Designing a helical minibinder for an HPt domain

The chemical problem at this site is that oil and charge lie side by side. Leucine, methionine and phenylalanine share a largely helical surface with arginine, lysine and aspartate, so a binder has to cover nonpolar side chains without stranding their charged neighbors. Our target is a histidine-containing phosphotransfer (HPt) domain-containing protein from Actinomycetes.

Target sequence: MTTAPVIDTDALGRLGEQLGDPEVLCGFIRRYEKMLDQRVERLHHALNTQDHEDWMDAVLSLKTSSAMAGAAALSQLAAELQDHLAKRPPDPVRWPVTDCLDSVMAKLRHLAKETARQLQLFLDRLSGGSQPA

We start from this 82-residue minibinder: MKTMIKKLNKKFERIEKAFEKAKPDDKEKLEKLRFKFDKLFDKIMMFLINSKNPSDSDIKKAIKLFKEADKAFDKVNEVVSN

Predicted structure:
Amino acid sequence: MTTAPVIDTDALGRLGEQLGDPEVLCGFIRRYEKMLDQRVERLHHALNTQDHEDWMDAVLSLKTSSAMAGAAALSQLAAELQDHLAKRPPDPVRWPVTDCLDSVMAKLRHLAKETARQLQLFLDRLSGGSQPA
Amino acid sequence: MKTMIKKLNKKFERIEKAFEKAKPDDKEKLEKLRFKFDKLFDKIMMFLINSKNPSDSDIKKAIKLFKEADKAFDKVNEVVSN
């Protein structure tokens, strides 16, 4: 069970400091948001088509991009899924924990939507609030 | 490297628009190119995050990755110009 926050604002603050320009940070976050739905759907497609190499790449990509964007809960969920997938060669169609493909994807999509919502709030604070560095 | 990231952000916006407007036959190819660009962008970001004071070697590696990302961007433009 994940206890990580949806958004790790300390991590985003550190990234903003390294980038040195709030506009550059905003662009990076917007890129992550734009790619997020497609990363989740790429993973779903790879699982549905039993493409082992692609699902391992897709889940790694989701984990690492989320970690960089401060999306800590999603990164943790992706890491748990990555570990699960690495332990089992895929059988056709059926996710080995029963009816779980639809359930896992619903969980991922839900968390991805909440992640995008909170990242948009963070972006709004950067442009409208002018309180961070 | 910060100017480099700013340029990559703008190129990603162009790739995004190209993908949205693309013909169905081109979408799979553009998805692969966008994914390649995105992975290269992430690698450059990892260098920035892990490097408080980048060495000349680190900067050369980032420039190489940027040139690879730029090549992927150019291929996107080729696909959509038809």

Every structure here is computed, and every verdict on binding is inferred from those structures rather than measured.

The binder meets the target with its first two helices. Helix 1 runs past the target's Val24, Gly27 and Lys34, while helix 2 faces the target's Arg31 and Arg39 and a nonpolar patch of Leu15, Leu19, Phe28 and Met68. A script chooses the replacements, always in the binder. Each variant is made from the best design so far, the incumbent, and compared with it.

1. F41R/M45V is expected to reduce affinity sharply. In the starting design, Phe41 lies against the target's Arg31, and Met45 reaches its Leu19, Phe28 and Met68. The variant cannot be placed reliably, so we have no new contacts to read. Arginine may be repelled by Arg31, and valine may be too short for the patch, but we cannot separate these effects.

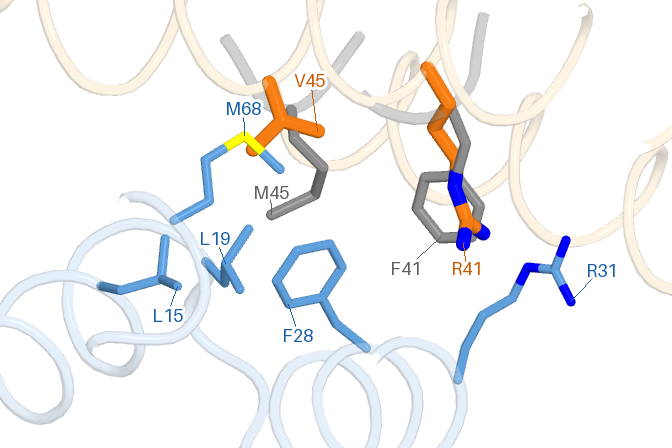
F41R/M45V beside the target's Leu19, Phe28, Arg31 and Met68, with old side chains in gray, new ones in orange and target residues in blue. Each close-up shows one of several predicted models, with close polar atoms joined by dashes; the text counts only contacts that most of the models share.

2. With F12V/E16P, we get what is expected to be a much weaker binder. Phe12 spans the target's Arg31, Lys34 and Met35, and Glu16 also touches Lys34. Again no dependable complex emerges. Valine offers much less surface than a ring, and proline lacks the backbone NH that a helix needs, so either could be responsible.

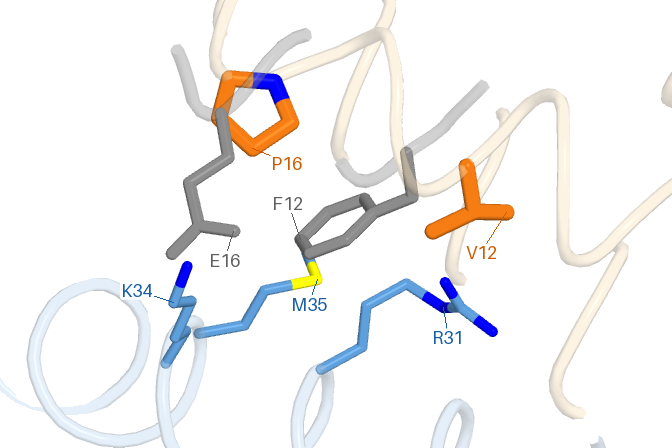
F12V/E16P with the target's Arg31, Lys34 and Met35.

3. F35A/N53Y is predicted to boost binding. The binder's Phe35 only grazes the target's Arg42, and the alanine just brushes the target's Met35. Position 53, in a loop, has no lasting contact before or after, and Ile49 loses its backbone hydrogen bond to the target's Gln18. These contacts do not explain the gain. Both replacements go forward in the new incumbent.

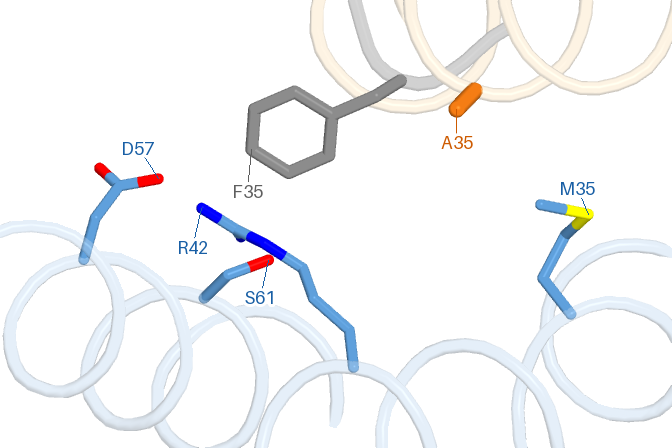
F35A near the target's Met35, Arg42 and Asp57.

4. I5L/D42Y is computed to be strongly unfavorable. Ile5 touches the target's Leu19 and Val24, whereas leucine keeps only Leu19. Asp42 forms salt bridges with the target's Arg31 and Arg39 and rests against Met68. Tyrosine touches the target's Phe28, Arg39, Ser65 and Met68, but brings no charge. Elsewhere, Ile49 picks up the target's Gln18 and Phe12 loses its Lys34. A plausible reading is that extra surface cannot pay for the lost charge pairing.

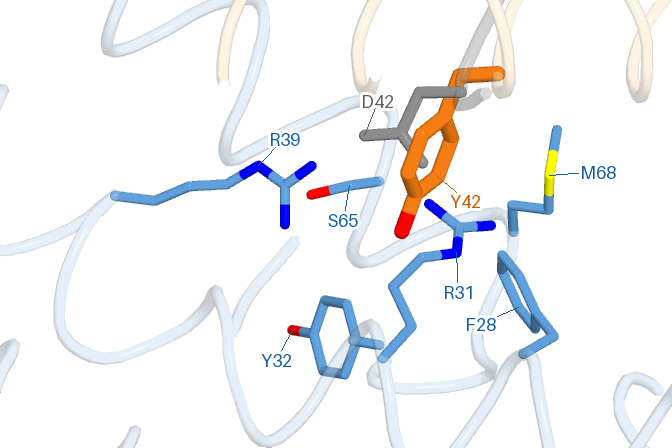
D42Y among the target's Phe28, Arg31, Arg39, Ser65 and Met68.

5. I5L/D42E is expected to hurt a great deal. This time Leu5 keeps the target's Val24 and gives up Leu19, as does the binder's Lys2. Glu42 holds on to the target's Arg39 and Met68 but loses the bridge to Arg31. An extra methylene may carry the carboxylate past the spot where it can serve both arginines, although I5L is again a possible culprit.

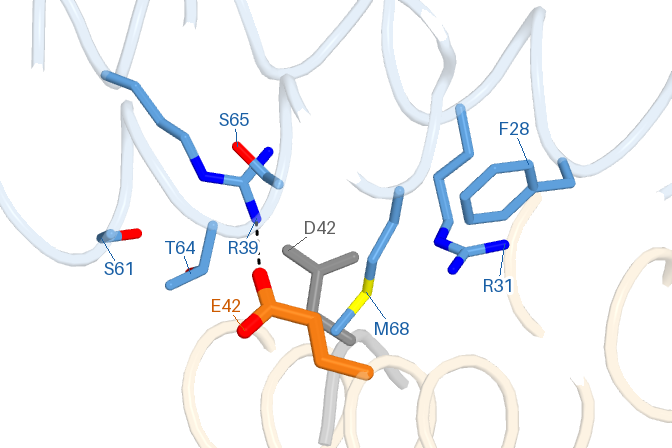
D42E with the target's Arg31, Arg39 and Met68.

6. K6V/D38W is predicted to diminish binding severely. Lys6 rests on the target's Val24, and Asp38 pairs with its Arg31 and Arg39 while touching Met35. The variant has no trustworthy placement. Tryptophan removes a charge and adds considerable bulk beside the arginines, a likely problem, though valine's modest helix propensity could also matter.

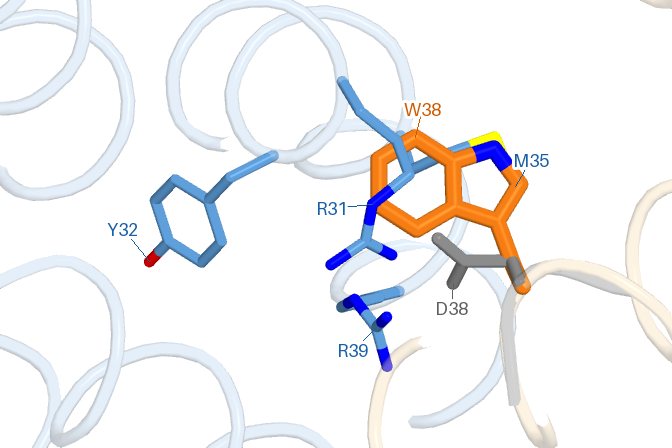
D38W, laid onto the incumbent's pose, with the target's Arg31, Met35 and Arg39.

7. For D42E/L48F, the expectation is a far weaker binder. Glu42 once more keeps the target's Arg39 and Met68 and loses Arg31. Leu48 makes a backbone hydrogen bond to the target's Gln18, whereas phenylalanine leans on its Leu19 instead. The binder's Glu31 also takes over from its Arg34 in hydrogen bonding to the target's Gln38. Seeing the Arg31 bridge vanish without I5L strengthens the inference that position 42 needs aspartate's short reach.

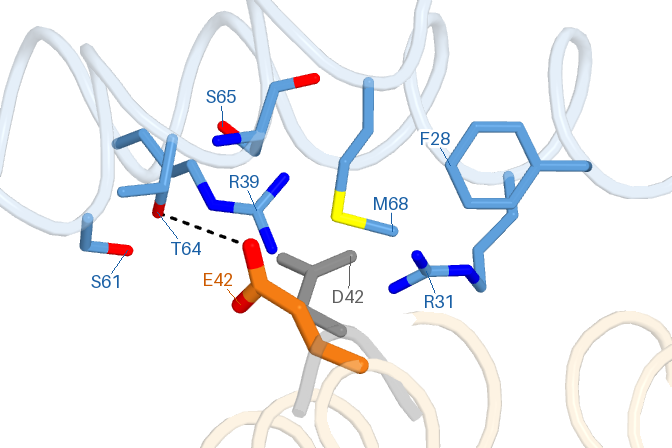
D42E in this variant, shown with the target's Arg31, Arg39 and Met68.

8. R34I/I49W is expected to reduce affinity substantially. The binder's Arg34 touches the target's Met35 and hydrogen bonds to Gln38, and isoleucine retains only the Met35 contact. Trp49 keeps the target's Leu15 and Met68, as Ile49 does, and adds Ala11. The lost hydrogen bond or an oversized ring could be the cost. In any case, touching more of the target does not guarantee a better prediction.

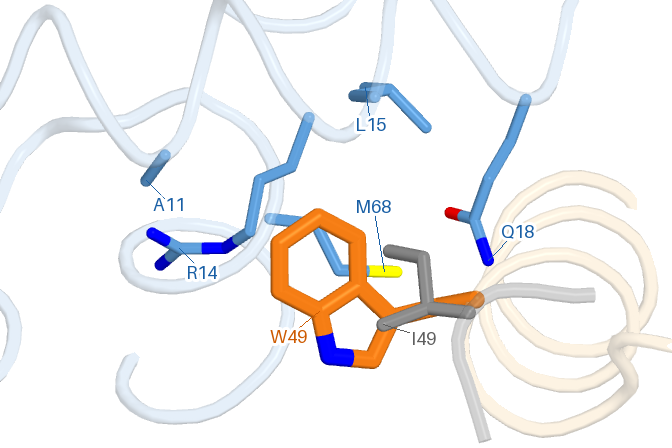
I49W beside the target's Ala11, Leu15 and Met68.

9. K6N/F12E is computed to be highly unfavorable. It alters the side chain at the target's Val24 and removes the ring that covers its Arg31, Lys34 and Met35, and the complex can no longer be modelled reliably. Glutamate might seem a natural partner for arginine and lysine, but their stems are nonpolar. Together with the F12V variant, this suggests that position 12 supplies a broad hydrophobic face.

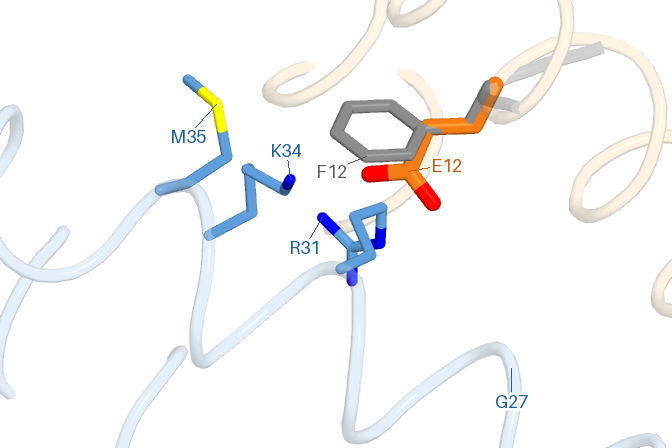
F12E, laid onto the incumbent's pose, near the target's Gly27, Arg31, Lys34 and Met35.

10. F41Y/I49L is expected to enhance affinity. Tyr41 lies against the target's Phe28 and Arg31, just as Phe41 does in the incumbent. Leu49 keeps the target's Leu15 and Met68 and adds Gln18, while Ile5 loses its Leu19. Tyrosine preserves the ring, and leucine suits a helix better than isoleucine, so the pair may refine an existing fit, though neither earns the credit alone. This becomes the incumbent.

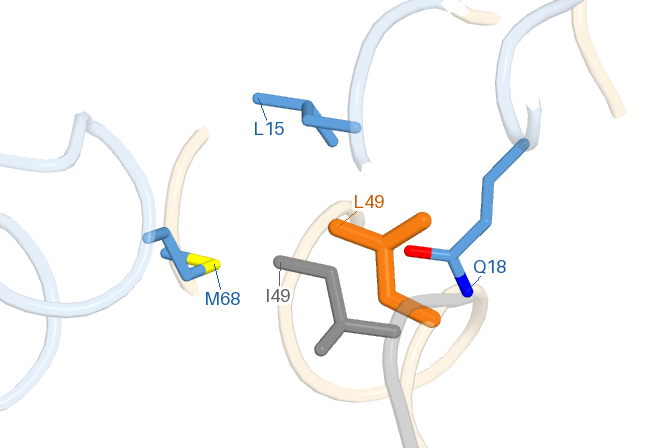
I49L with the target's Leu15, Gln18 and Met68.

11. D38E/Y41L is expected to be a much weaker binder. It lengthens the acid that pairs with the target's Arg31 and Arg39, and removes the ring against its Phe28 and Arg31. No credible binding arrangement is found. Both changes look conservative, but this region may demand particular shapes as well as charge and hydrophobicity.

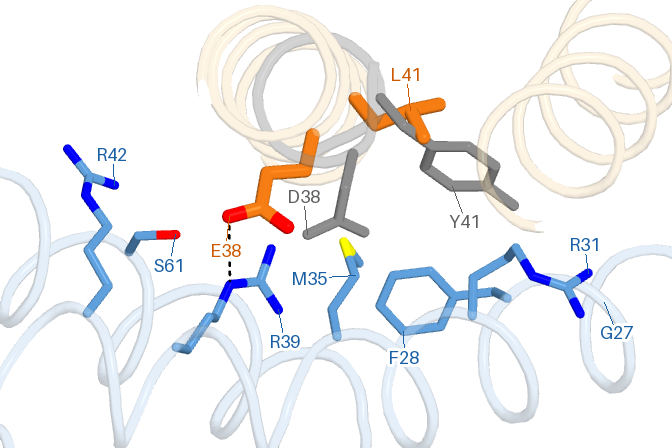
D38E/Y41L with the target's Phe28, Arg31, Met35 and Arg39.

12. E16F/E31K is predicted to leave binding about the same. Phe16 touches the target's Lys34, as Glu16 does, and the binder's position 31 has no persistent contact with either charge. Apparently neither acid is essential, unless opposing effects cancel. The incumbent stays.

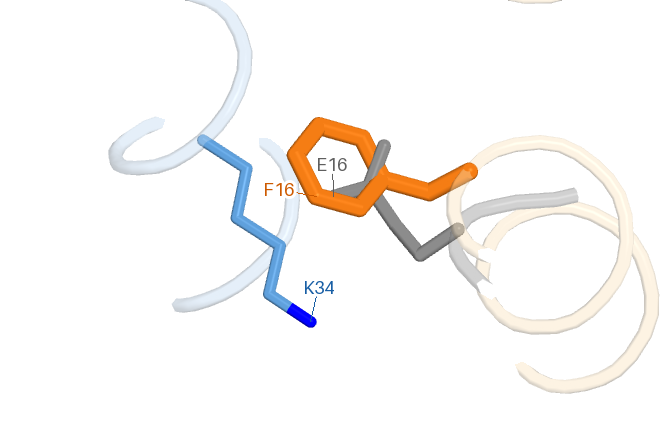
E16F next to the target's Lys34.

13. E16T/D38N is predicted to diminish binding greatly. Glu16 touches the target's Lys34 and Asp38 bridges to its Arg31 and Arg39, but the variant's placement is too uncertain to show what survives. Asparagine has nearly aspartate's shape without its charge. Since position 16 has just tolerated phenylalanine, suspicion falls on the neutralized Asp38, although threonine could also unsettle helix 1.

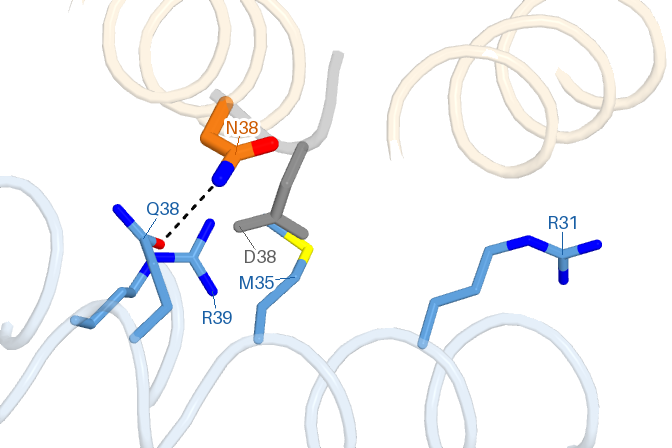
D38N with the target's Arg31, Met35 and Arg39.

14. K6N/F73Y is computed to be favorable. In the incumbent, Lys6 forms a salt bridge with the target's Asp21 and touches Val24, and asparagine keeps only the Val24 contact. Position 73, on helix 3, makes no consistent contact with either ring. The binder's Ser51 gains a backbone hydrogen bond to the target's Gln18, which may contribute, but the local contacts offer no clear explanation. We carry both replacements forward. K6N also appeared in variant 9, which points further toward F12E as the trouble there.

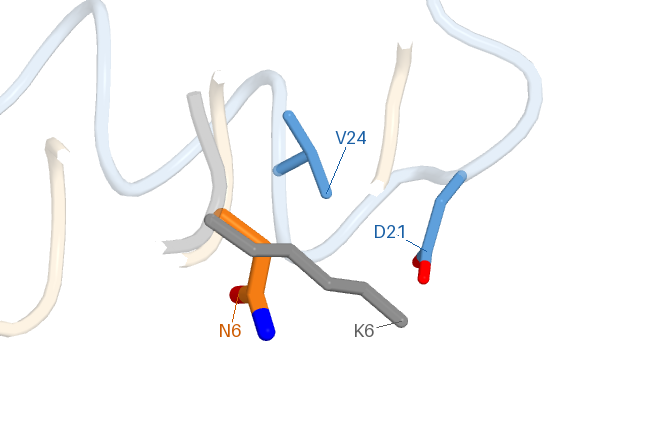
K6N beside the target's Asp21 and Val24.

15. N6K/R34S is expected to hurt badly. Lys6 keeps the target's Val24 and restores the bridge to Asp21, while Ser34 loses the contact Arg34 has with the target's Met35. Along helix 2, Asp38 loses its bridge to the target's Arg39, Lys39 its bridge to the target's Asp57, and Asp42 its contact with Met68. Gains elsewhere, including a bridge from Glu16 to the target's Lys34, evidently do not compensate. Arg34 may help keep this helix seated.

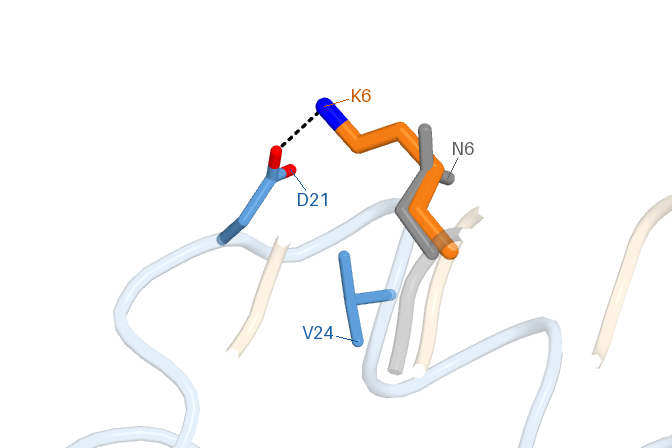
N6K with the target's Asp21 and Val24.

16. With N6K/E16H, affinity is expected to drop steeply. Asn6 touches the target's Val24 and Glu16 its Lys34, and the variant yields no reliable complex. Earlier incumbents carry Lys6, and phenylalanine was tolerated at position 16, so the contacts do not account for so large a loss. Histidine, or this particular combination, may be at fault.

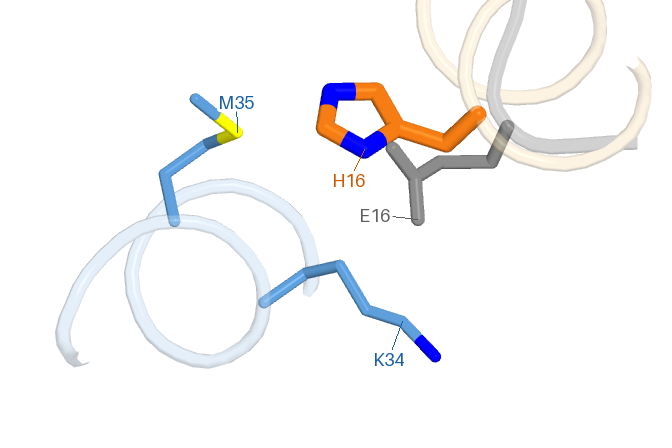
E16H, laid onto the incumbent's pose, near the target's Lys34 and Met35.

17. R34S/M45A is computed to be very unfavorable. Ser34 again lets go of the target's Met35. Met45 touches the target's Phe28 and Met68, but alanine reaches only Met68. Meanwhile Lys2 gains the target's Leu19, Glu16 bridges to its Lys34, and the binder's Lys39 is no longer close to the like-charged target Arg42. Those apparent benefits seem outweighed by shortening two long side chains.

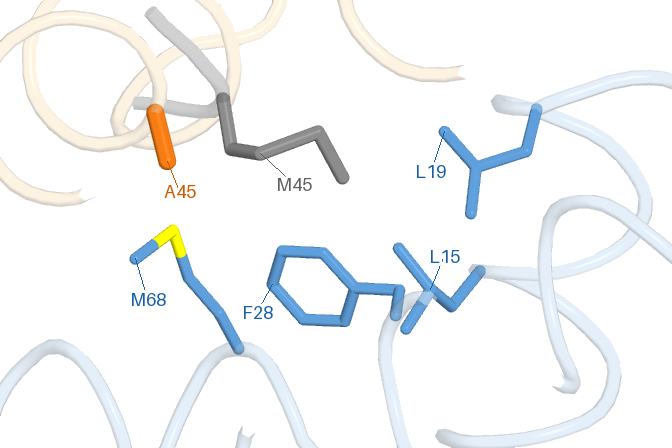
M45A with the target's Leu15, Leu19, Phe28 and Met68.

The best design overall is variant 14, which carries K6N/F35A/F41Y/I49L/N53Y/F73Y. It is expected to be a much stronger binder than the starting design, and its interface is predicted with confidence.

Its sequence is: MKTMINKLNKKFERIEKAFEKAKPDDKEKLEKLRAKFDKLYDKIMMFLLNSKYPSDSDIKKAIKLFKEADKAYDKVNEVVSN

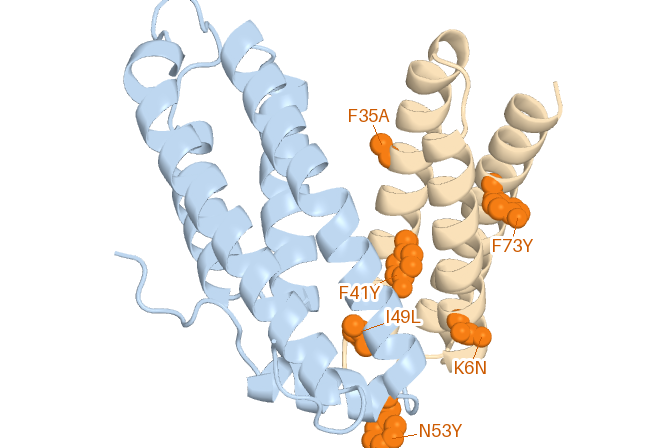
The final complex, with the target in pale blue, the binder in pale orange and side chains that differ from the start as orange spheres.

So what does this target want? Because replacements came in pairs, each preference is an inference. The predictions favor short acids at binder positions 38 and 42, facing the target's Arg31 and Arg39. They favor aromatic rings nearby, with Phe12 over the target's Arg31, Lys34 and Met35, and tyrosine or phenylalanine at 41 against its Phe28 and Arg31. For the nonpolar patch, they favor a long, flexible Met45 at the target's Phe28 and Met68, and a medium-sized aliphatic residue such as Leu49 at its Leu15. The binder's Arg34 is worth keeping against the target's Met35, as are Ile5 and Asn6 at its Val24. Asn9 hydrogen bonds to that valine's backbone and Met46 touches the target's Met68, but neither was varied.

The predictions argue against lengthening or neutralizing either aspartate, removing either ring, shortening the side chains at 34 and 45, or putting tryptophan at 49. Position 16 accepts phenylalanine, but proline, threonine and histidine there each appear in much poorer variants. What the predictions favor is an intact core of paired charges and nonpolar cover, with conservative replacements at the interface and more freedom at its margins.